Q: The target is a DUF4806 domain-containing protein from Psylliodes chrysocephalus, possibly just one domain of it, and the binder is a 93-residue minibinder.

Target sequence: MYKRKRSSTWYRRVKRETEQFVFDQIPITTPDGLAYIESLIAEKTSFNLLLTDFSRLGAANYKELIRRIMRQLMTDSVAKLYSVHGHKGKTSFSKTTCFRAVIGAVQIHNRNVTSKDVELVMGQWLAKASERLKKTSLEETNRNGNDLE

Starting design: MDLEEFIQAIIQILAEHKPGEDDEEEIEELKAQLRKRLKGTVNEKEIAKALFNFFKEQGFSDEEAKEVISLTFLLAKGELIKKELKEKKKKKQ

Structure prediction before any mutation:
């Protein structure tokens, strides 16, 4: 009984530290960062930690949940390099384990949402990444006119 | 990957997260026990098997032992990667 409680605490401490470590790798800011997170979540336990934490993000509906997850997962500088299926010279996001994690996370609490429903919203979000990046760059330029970066 | 550095990272992670308020001597005894169990291992599979036996002796269920080993390996690899990146930065300076 006493050993079982201590072993459970040891396990939970390592699990919590691992969860923090995985989350410290996001948002992904470079393609090398994506490759790194992909290697981490190829392992089932790490994948489930990420998926579970994504599923717990608060949102009004599944579409907003997808957008919150994607903003947490990667910057627009990375997002602009991807499309779901790799059209127009972009890299396919659908081939990544991160893609599977997003779909799984959404479906945990939105059981009627299909993989195709998630793909559509994700694809729209990815497609707008360059536009969002231009908008952010303009806003930073205005801000930096008053402050040092 | 340097297997000895990997083993040392594993031992450090497990010692850091051990429950209870152990003094330095008890922590060093744990580290020594782990070093002894991992002595002569030549790959991740052998390390995992030795650690599984260790955690079963500590009262872990089969599932908890397997999962804590997987998680510890991930943390240890992450620390080695961070160390390698620091060394590359230092050489470029």

How does this design sit on the target?

A: Every structure and outcome here comes from computational prediction, and none is measured. The binder lies along the target helix that carries Trp10, Tyr11, Val14, Thr18 and Phe21. Binder residues including Pro19, Leu30, Phe54 and Phe60 gather around Trp10. The binder's fourth helix runs from the target's Tyr11 past Phe21 to Leu40 and Tyr36.

Q: The first trial puts leucine in place of the binder's Pro19. What happens?

A: This loop proline packs against the target's Arg6, Thr9 and Trp10. The edit is predicted to impair binding. Leucine keeps only Thr9, so the rigid proline ring probably helps shape the loop against Trp10.

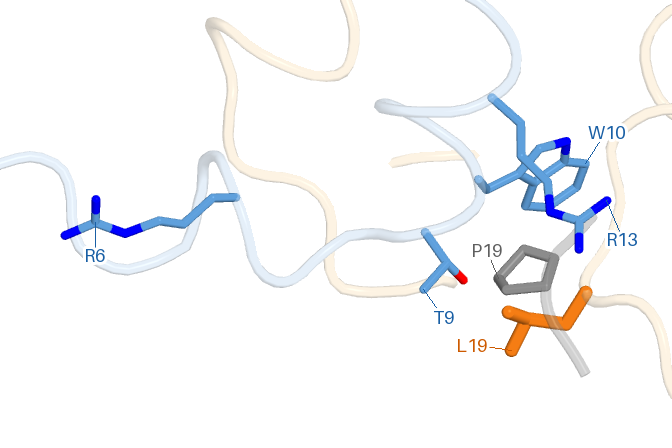
Leucine in place of Pro19 near the target's Arg6, Thr9, Trp10 and Arg13, with the old side chain gray, the new one orange and target residues blue. In every panel, a dashed line is a polar contact in that particular model; the text follows the consensus of the predictions, so the two can differ.

Q: What about glutamine in place of Glu57?

A: Glu57, in the binder's third helix, only grazes the target's Lys3. The edit is predicted to be neutral. Glutamine forms a backbone hydrogen bond with Lys3, but this peripheral contact seems to count for little.

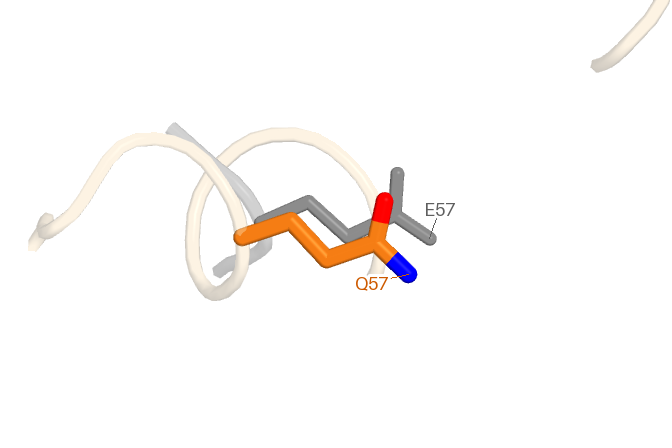
Glutamine in place of Glu57, with no target residue near enough to draw.

Q: And phenylalanine in place of Leu74?

A: Leu74, on the binder's fourth helix, rests on the target's Phe21 and Leu40. Predicted affinity is lower. The ring keeps both and adds the target's Thr18, Val22 and Ser46, while binder Phe60 loses the target's Tyr11. It may be too bulky here, shifting the binder despite touching more.

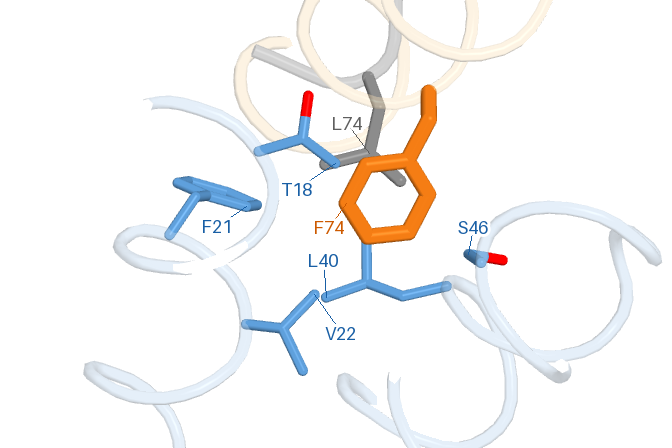
Phenylalanine in place of Leu74, with the target's Thr18, Phe21, Val22, Leu40 and Ser46.

Q: How does leucine fare in place of Phe54?

A: Phe54 packs against the target's Trp10 from the binder's third helix. The modelled interaction gets weaker. Leucine makes no consistent target contact, and binder Phe60 again loses Tyr11. The larger aromatic side chain is probably needed to reach the tryptophan.

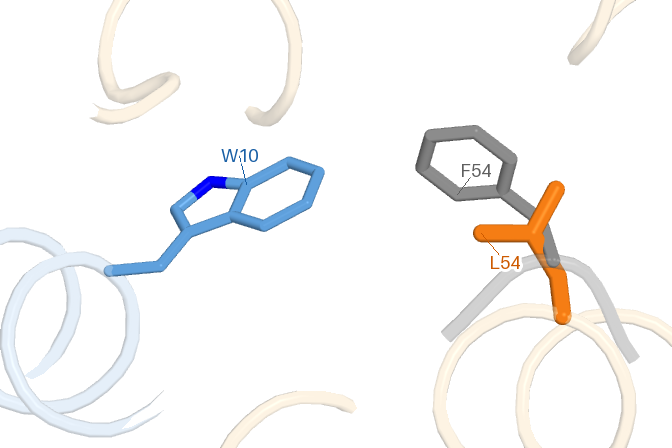
Leucine in place of Phe54, beside the target's Trp10.

Q: What if lysine goes in place of His17 and tryptophan in place of Gly78?

A: His17, in the binder's first helix, lies against the target's Arg13, Val14 and Glu17. Gly78, in the fourth, skims the target's Phe21 and Tyr36. The pair is predicted to be strongly deleterious, and no reliable bound arrangement emerges. Tryptophan might not fit where glycine lets the helices approach, but neither edit can be blamed separately. The starting design remains the current lead.

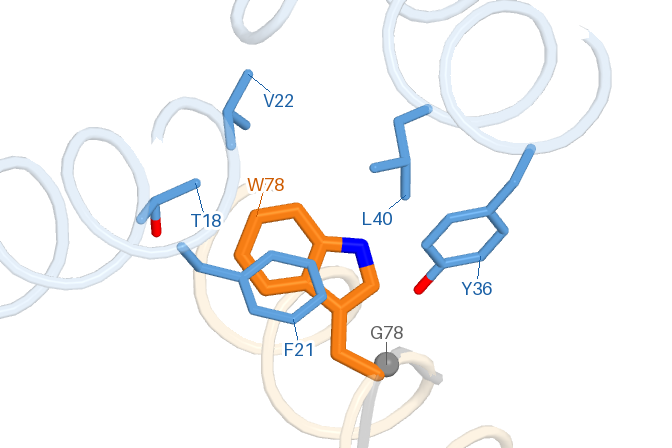
Tryptophan in place of Gly78, laid onto the earlier design's pose, with the target's Thr18, Phe21, Val22, Tyr36 and Leu40.

Q: What does tyrosine do in place of Leu71?

A: Leu71, on the binder's fourth helix, touches the target's Lys15, Thr18 and Thr45. The edit is predicted to improve binding, and it enters the current lead. Tyrosine keeps those contacts and extends to the target's Tyr11 and Leu49. Binder Ser70 also meets the target's Thr45. A broad ring with a polar tip seems to suit this partly polar surface between target helices.

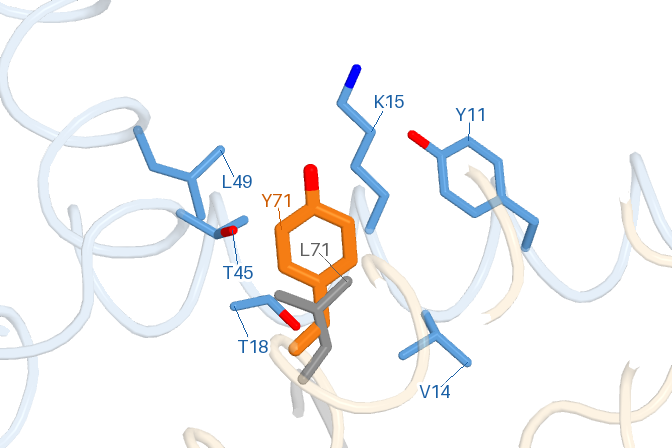
Tyrosine in place of Leu71, with the target's Tyr11, Val14, Lys15, Thr18, Thr45 and Leu49.

Q: Next come lysine in place of Gly20 and threonine in place of Val68. How do they do?

A: The binder's loop residue Gly20 brushes the target's Arg6, and Val68, on the fourth helix, packs on the target's Tyr11 and Val14. Predicted affinity is higher, so both edits join the current lead. Lysine hardly touches the target, and threonine keeps only Val14. Elsewhere, binder Glu64 gains a hydrogen bond to the target's Ser8, and binder Lys18 a backbone one to Arg13. A small resettling may be responsible, but neither edit can take the credit alone.

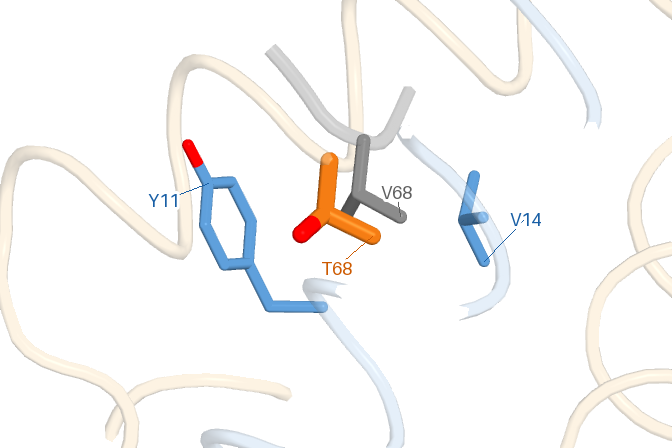
Threonine in place of Val68, with the target's Tyr11 and Val14.

Q: What follows from glutamine in place of Lys18?

A: This binder loop lysine packs on the target's Trp10, makes that backbone bond with Arg13 and sits near the like-charged Arg6. The edit is predicted to be harmless but no gain, and is not kept. Glutamine retains the packing and the bond, which suggests the charge repulsion costs little.

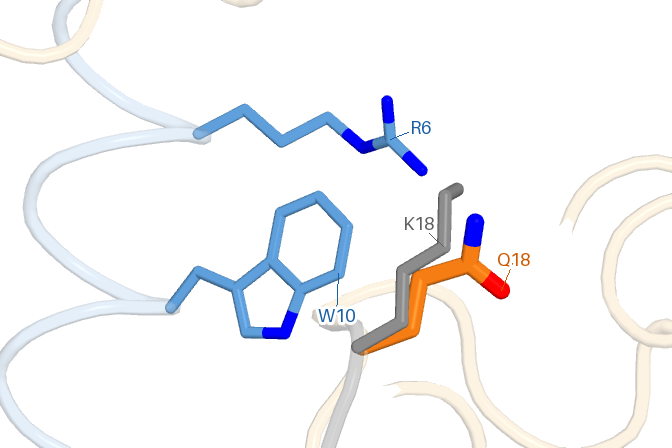
Glutamine in place of Lys18, with the target's Arg6 and Trp10.

Q: And isoleucine in place of His17?

A: The binder's histidine still rests on the target's Arg13, Val14 and Glu17. Predicted affinity stays about the same, so histidine stays too. Isoleucine covers the same residues, while binder Asp22 gains a salt bridge to the target's Arg6 and hydrogen bonds are lost elsewhere. Packing here apparently does not require a ring.

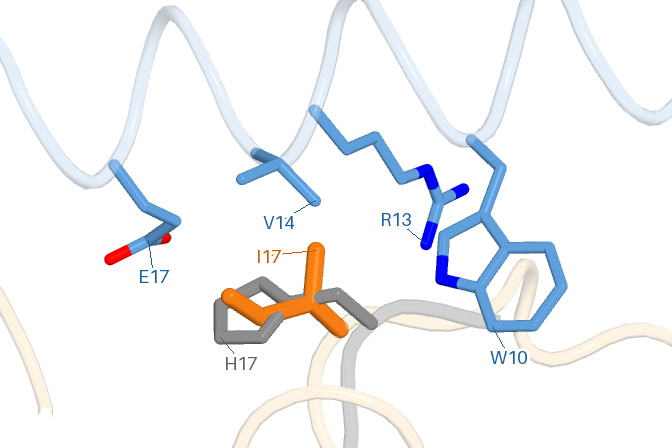
Isoleucine in place of His17, with the target's Trp10, Arg13, Val14 and Glu17.

Q: How about aspartate in place of Glu79?

A: Glu79, on the binder's fourth helix, scarcely reaches the target's Tyr36. The edit is predicted to be harmful. Aspartate is just as remote, so the contacts do not explain this. Its lower tendency to form helices is one possible cause.

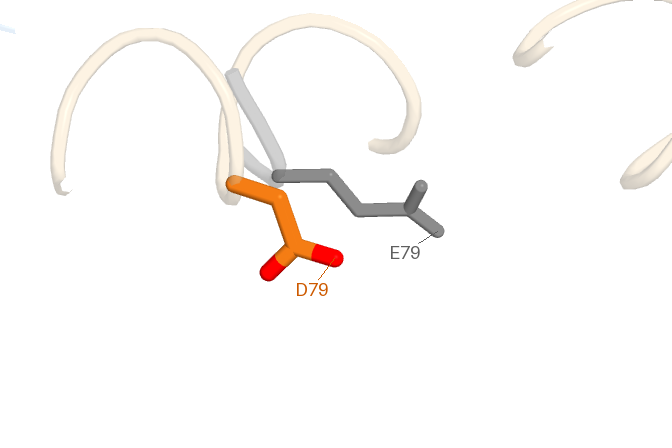
Aspartate in place of Glu79, with no target residue within drawing range.

Q: Suppose methionine goes in place of both Lys18 and Thr68?

A: Binder Lys18 touches the target's Trp10 and Arg13, and Thr68 touches its Val14. The modelled interaction gets weaker. Met18 keeps Trp10 but loses the backbone bond to Arg13, while Met68 spreads over Trp10, Tyr11 and Val14. Crowding at position 68 is plausible, though the two effects cannot be separated.

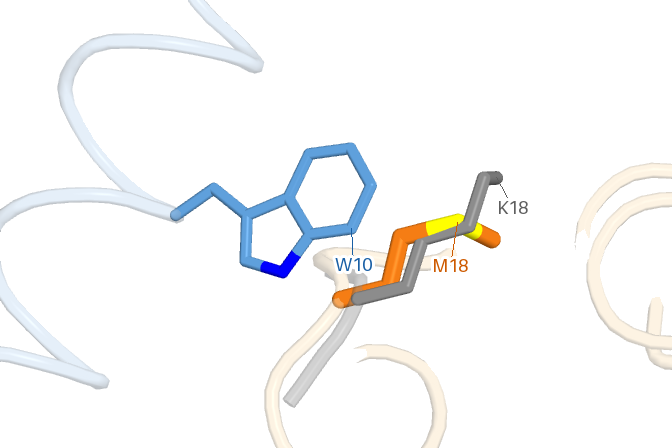
Methionine in place of Lys18, beside the target's Trp10.

Q: What happens with valine in place of Leu75?

A: Leu75 reaches from the binder's fourth helix to the target's Glu17, Thr18 and Phe21. The edit is predicted to be deleterious. Valine loses Glu17, and binder His17 loses the target's Val14. Leucine's length is probably what fills this space.

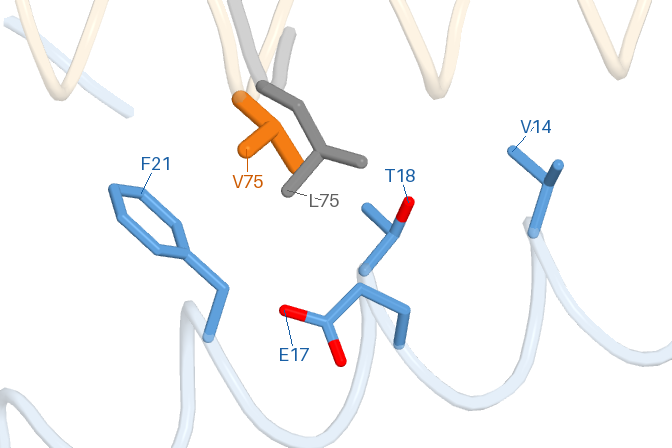
Valine in place of Leu75, with the target's Val14, Glu17, Thr18 and Phe21.

Q: And valine in place of Leu74?

A: In the current lead, Leu74 contacts the target's Thr18, Leu40 and Ser46. The modelled interaction gets stronger, and valine is carried forward. It trades Leu40 for the target's Phe21 and Thr45, and binder Tyr71 gains a backbone hydrogen bond with Thr18. A compact side chain may let the helix settle closer, which would also fit the earlier phenylalanine result.

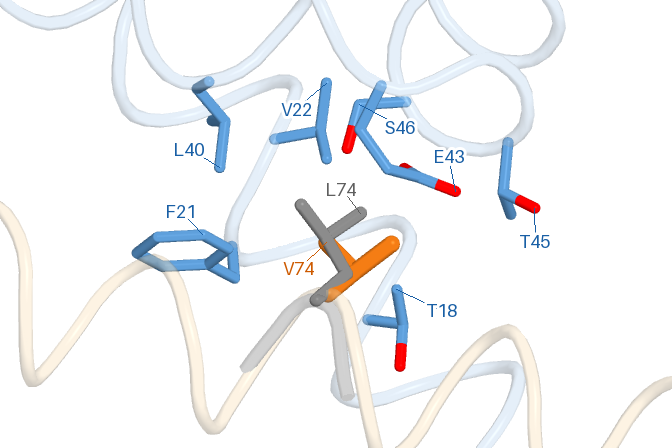
Valine in place of Leu74, with the target's Thr18, Phe21, Val22, Leu40, Glu43, Thr45 and Ser46.

Q: What is the effect of threonine in place of Lys89?

A: Lys89, near the end of the binder's fourth helix, forms a salt bridge with the target's Asp32. The edit is predicted to be neutral and is not adopted. Threonine has no lasting target contact, so the bridge probably adds little, as is common for charge pairs exposed to water.

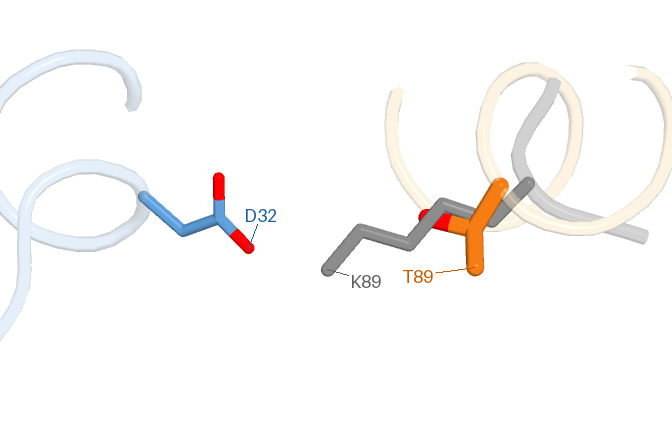
Threonine in place of Lys89, with the target's Asp32.

Q: What about asparagine in place of Lys18?

A: The binder's lysine still sits by the target's Arg6, Trp10 and Arg13. Predicted affinity is essentially unchanged, and lysine remains. Like glutamine, asparagine preserves the Trp10 packing and the backbone bond to Arg13, so the position appears to accept several polar side chains.

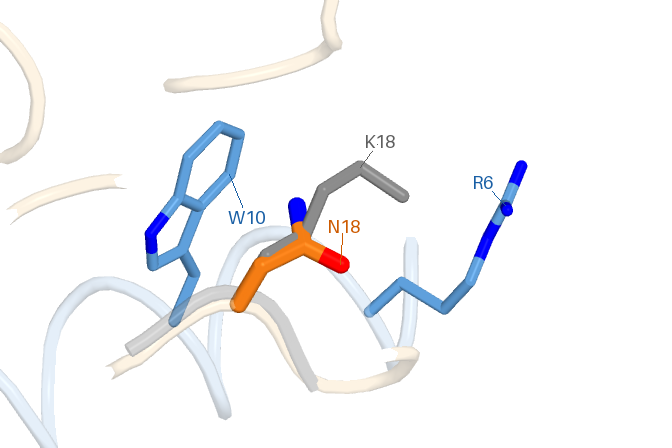
Asparagine in place of Lys18, with the target's Arg6 and Trp10.

Q: How do alanine in place of Pro19 and leucine in place of Phe60 fare together?

A: Both are binder loop residues touching the target's Trp10. Pro19 also meets the target's Arg6 and Thr9, and Phe60 its Ser7 and Tyr11. The pair is predicted to impair binding. Alanine has only a backbone bond with Arg13, and leucine keeps only Ser7. Lost packing around Trp10 is the likely cause, though each edit's share is unknown.

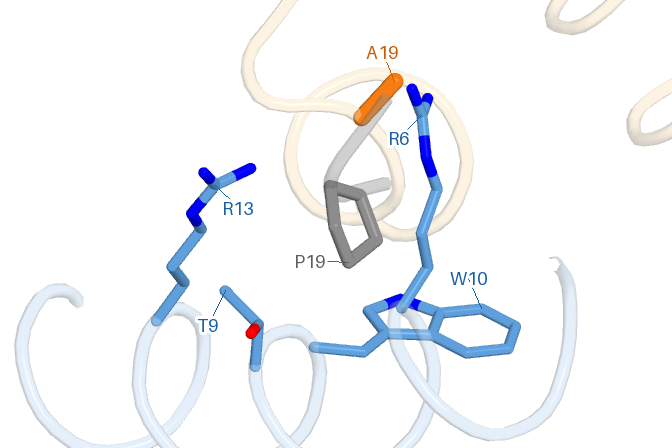
Alanine in place of Pro19, with the target's Arg6, Thr9, Trp10 and Arg13.

Q: And valine in place of Thr68, with serine in place of Tyr71?

A: Binder Thr68 touches the target's Val14, while Tyr71 spans its Lys15, Thr18, Thr45 and Leu49. Predicted affinity is lower. Valine regains Tyr11, but serine reaches only Val14 and Thr18. New salt bridges, from binder Glu67 to the target's Lys15 and binder Lys77 to its Glu43, do not make up the difference. Losing the ring probably matters, although this trial also undoes half of a helpful pair.

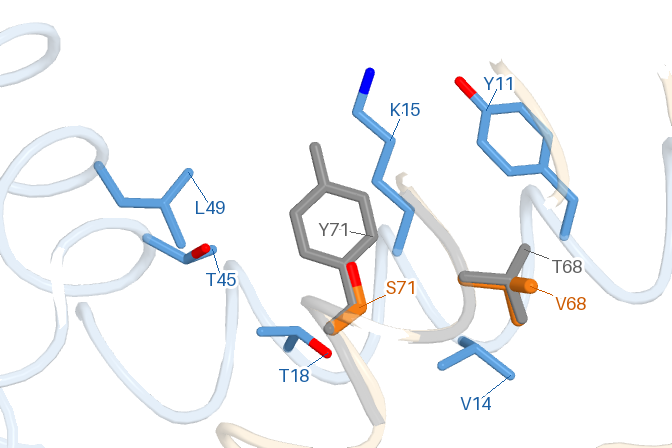
Serine in place of Tyr71 and valine in place of Thr68, with the target's Tyr11, Val14, Lys15, Thr18, Thr45 and Leu49.

Q: What does methionine do in place of Glu64?

A: Glu64, on the binder's fourth helix, hydrogen-bonds to the target's Ser8 and packs on Tyr11. The edit is predicted to make no real difference and is left out. Methionine packs against both, so nonpolar contact may stand in for the hydrogen bond.

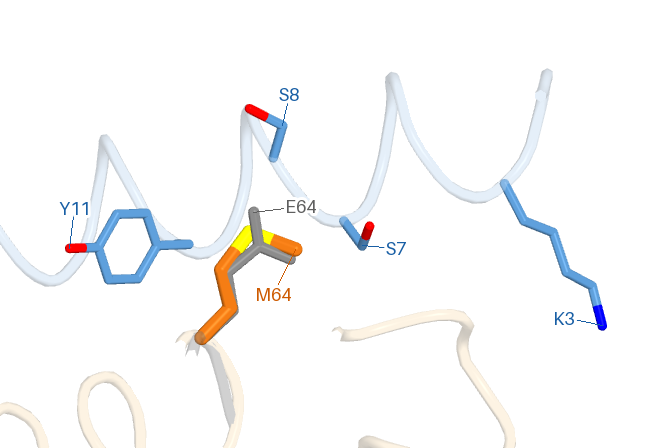
Methionine in place of Glu64, with the target's Lys3, Ser7, Ser8 and Tyr11.

Q: Which design is best overall?

A: The one with lysine in place of Gly20, threonine in place of Val68, tyrosine in place of Leu71 and valine in place of Leu74. Its predicted affinity is much higher than the starting design's, and its interface is modelled with confidence.

Final design: MDLEEFIQAIIQILAEHKPKEDDEEEIEELKAQLRKRLKGTVNEKEIAKALFNFFKEQGFSDEEAKETISYTFVLAKGELIKKELKEKKKKKQ

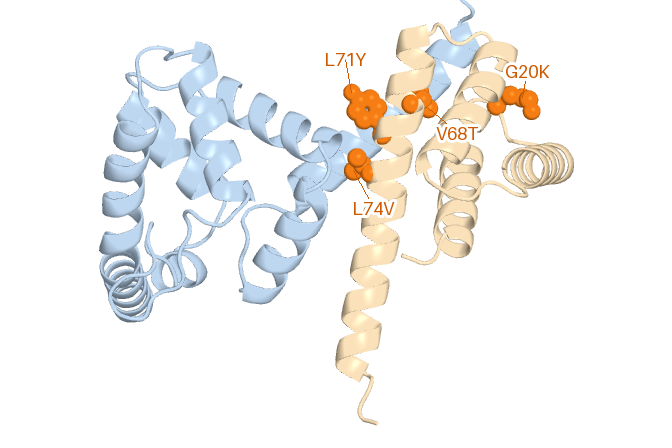
The whole final complex, with the target pale blue, the binder pale orange and side chains that differ from the start as orange spheres.

Q: So what does this target want from a binder?

A: The predictions favor close packing in two regions. Around the target's Trp10, they favor rings on the binder: proline at 19, phenylalanine at 54 and, less certainly, phenylalanine at 60. Around the target's Thr18, Phe21 and Thr45, they favor side chains sized to each spot along the binder's fourth helix: a broad tyrosine at 71, a compact valine at 74 and a longer leucine at 75. Lys20 and Thr68 are supported only as a pair.

Binder positions 17, 18, 57, 64 and 89 tolerate some change, and gaining or losing a peripheral polar contact seems to matter little. The predictions argue against phenylalanine at 74, smaller side chains at 54, 71 or 75, replacing Pro19, aspartate at 79, methionines at both 18 and 68, and especially lysine at 17 combined with tryptophan at 78.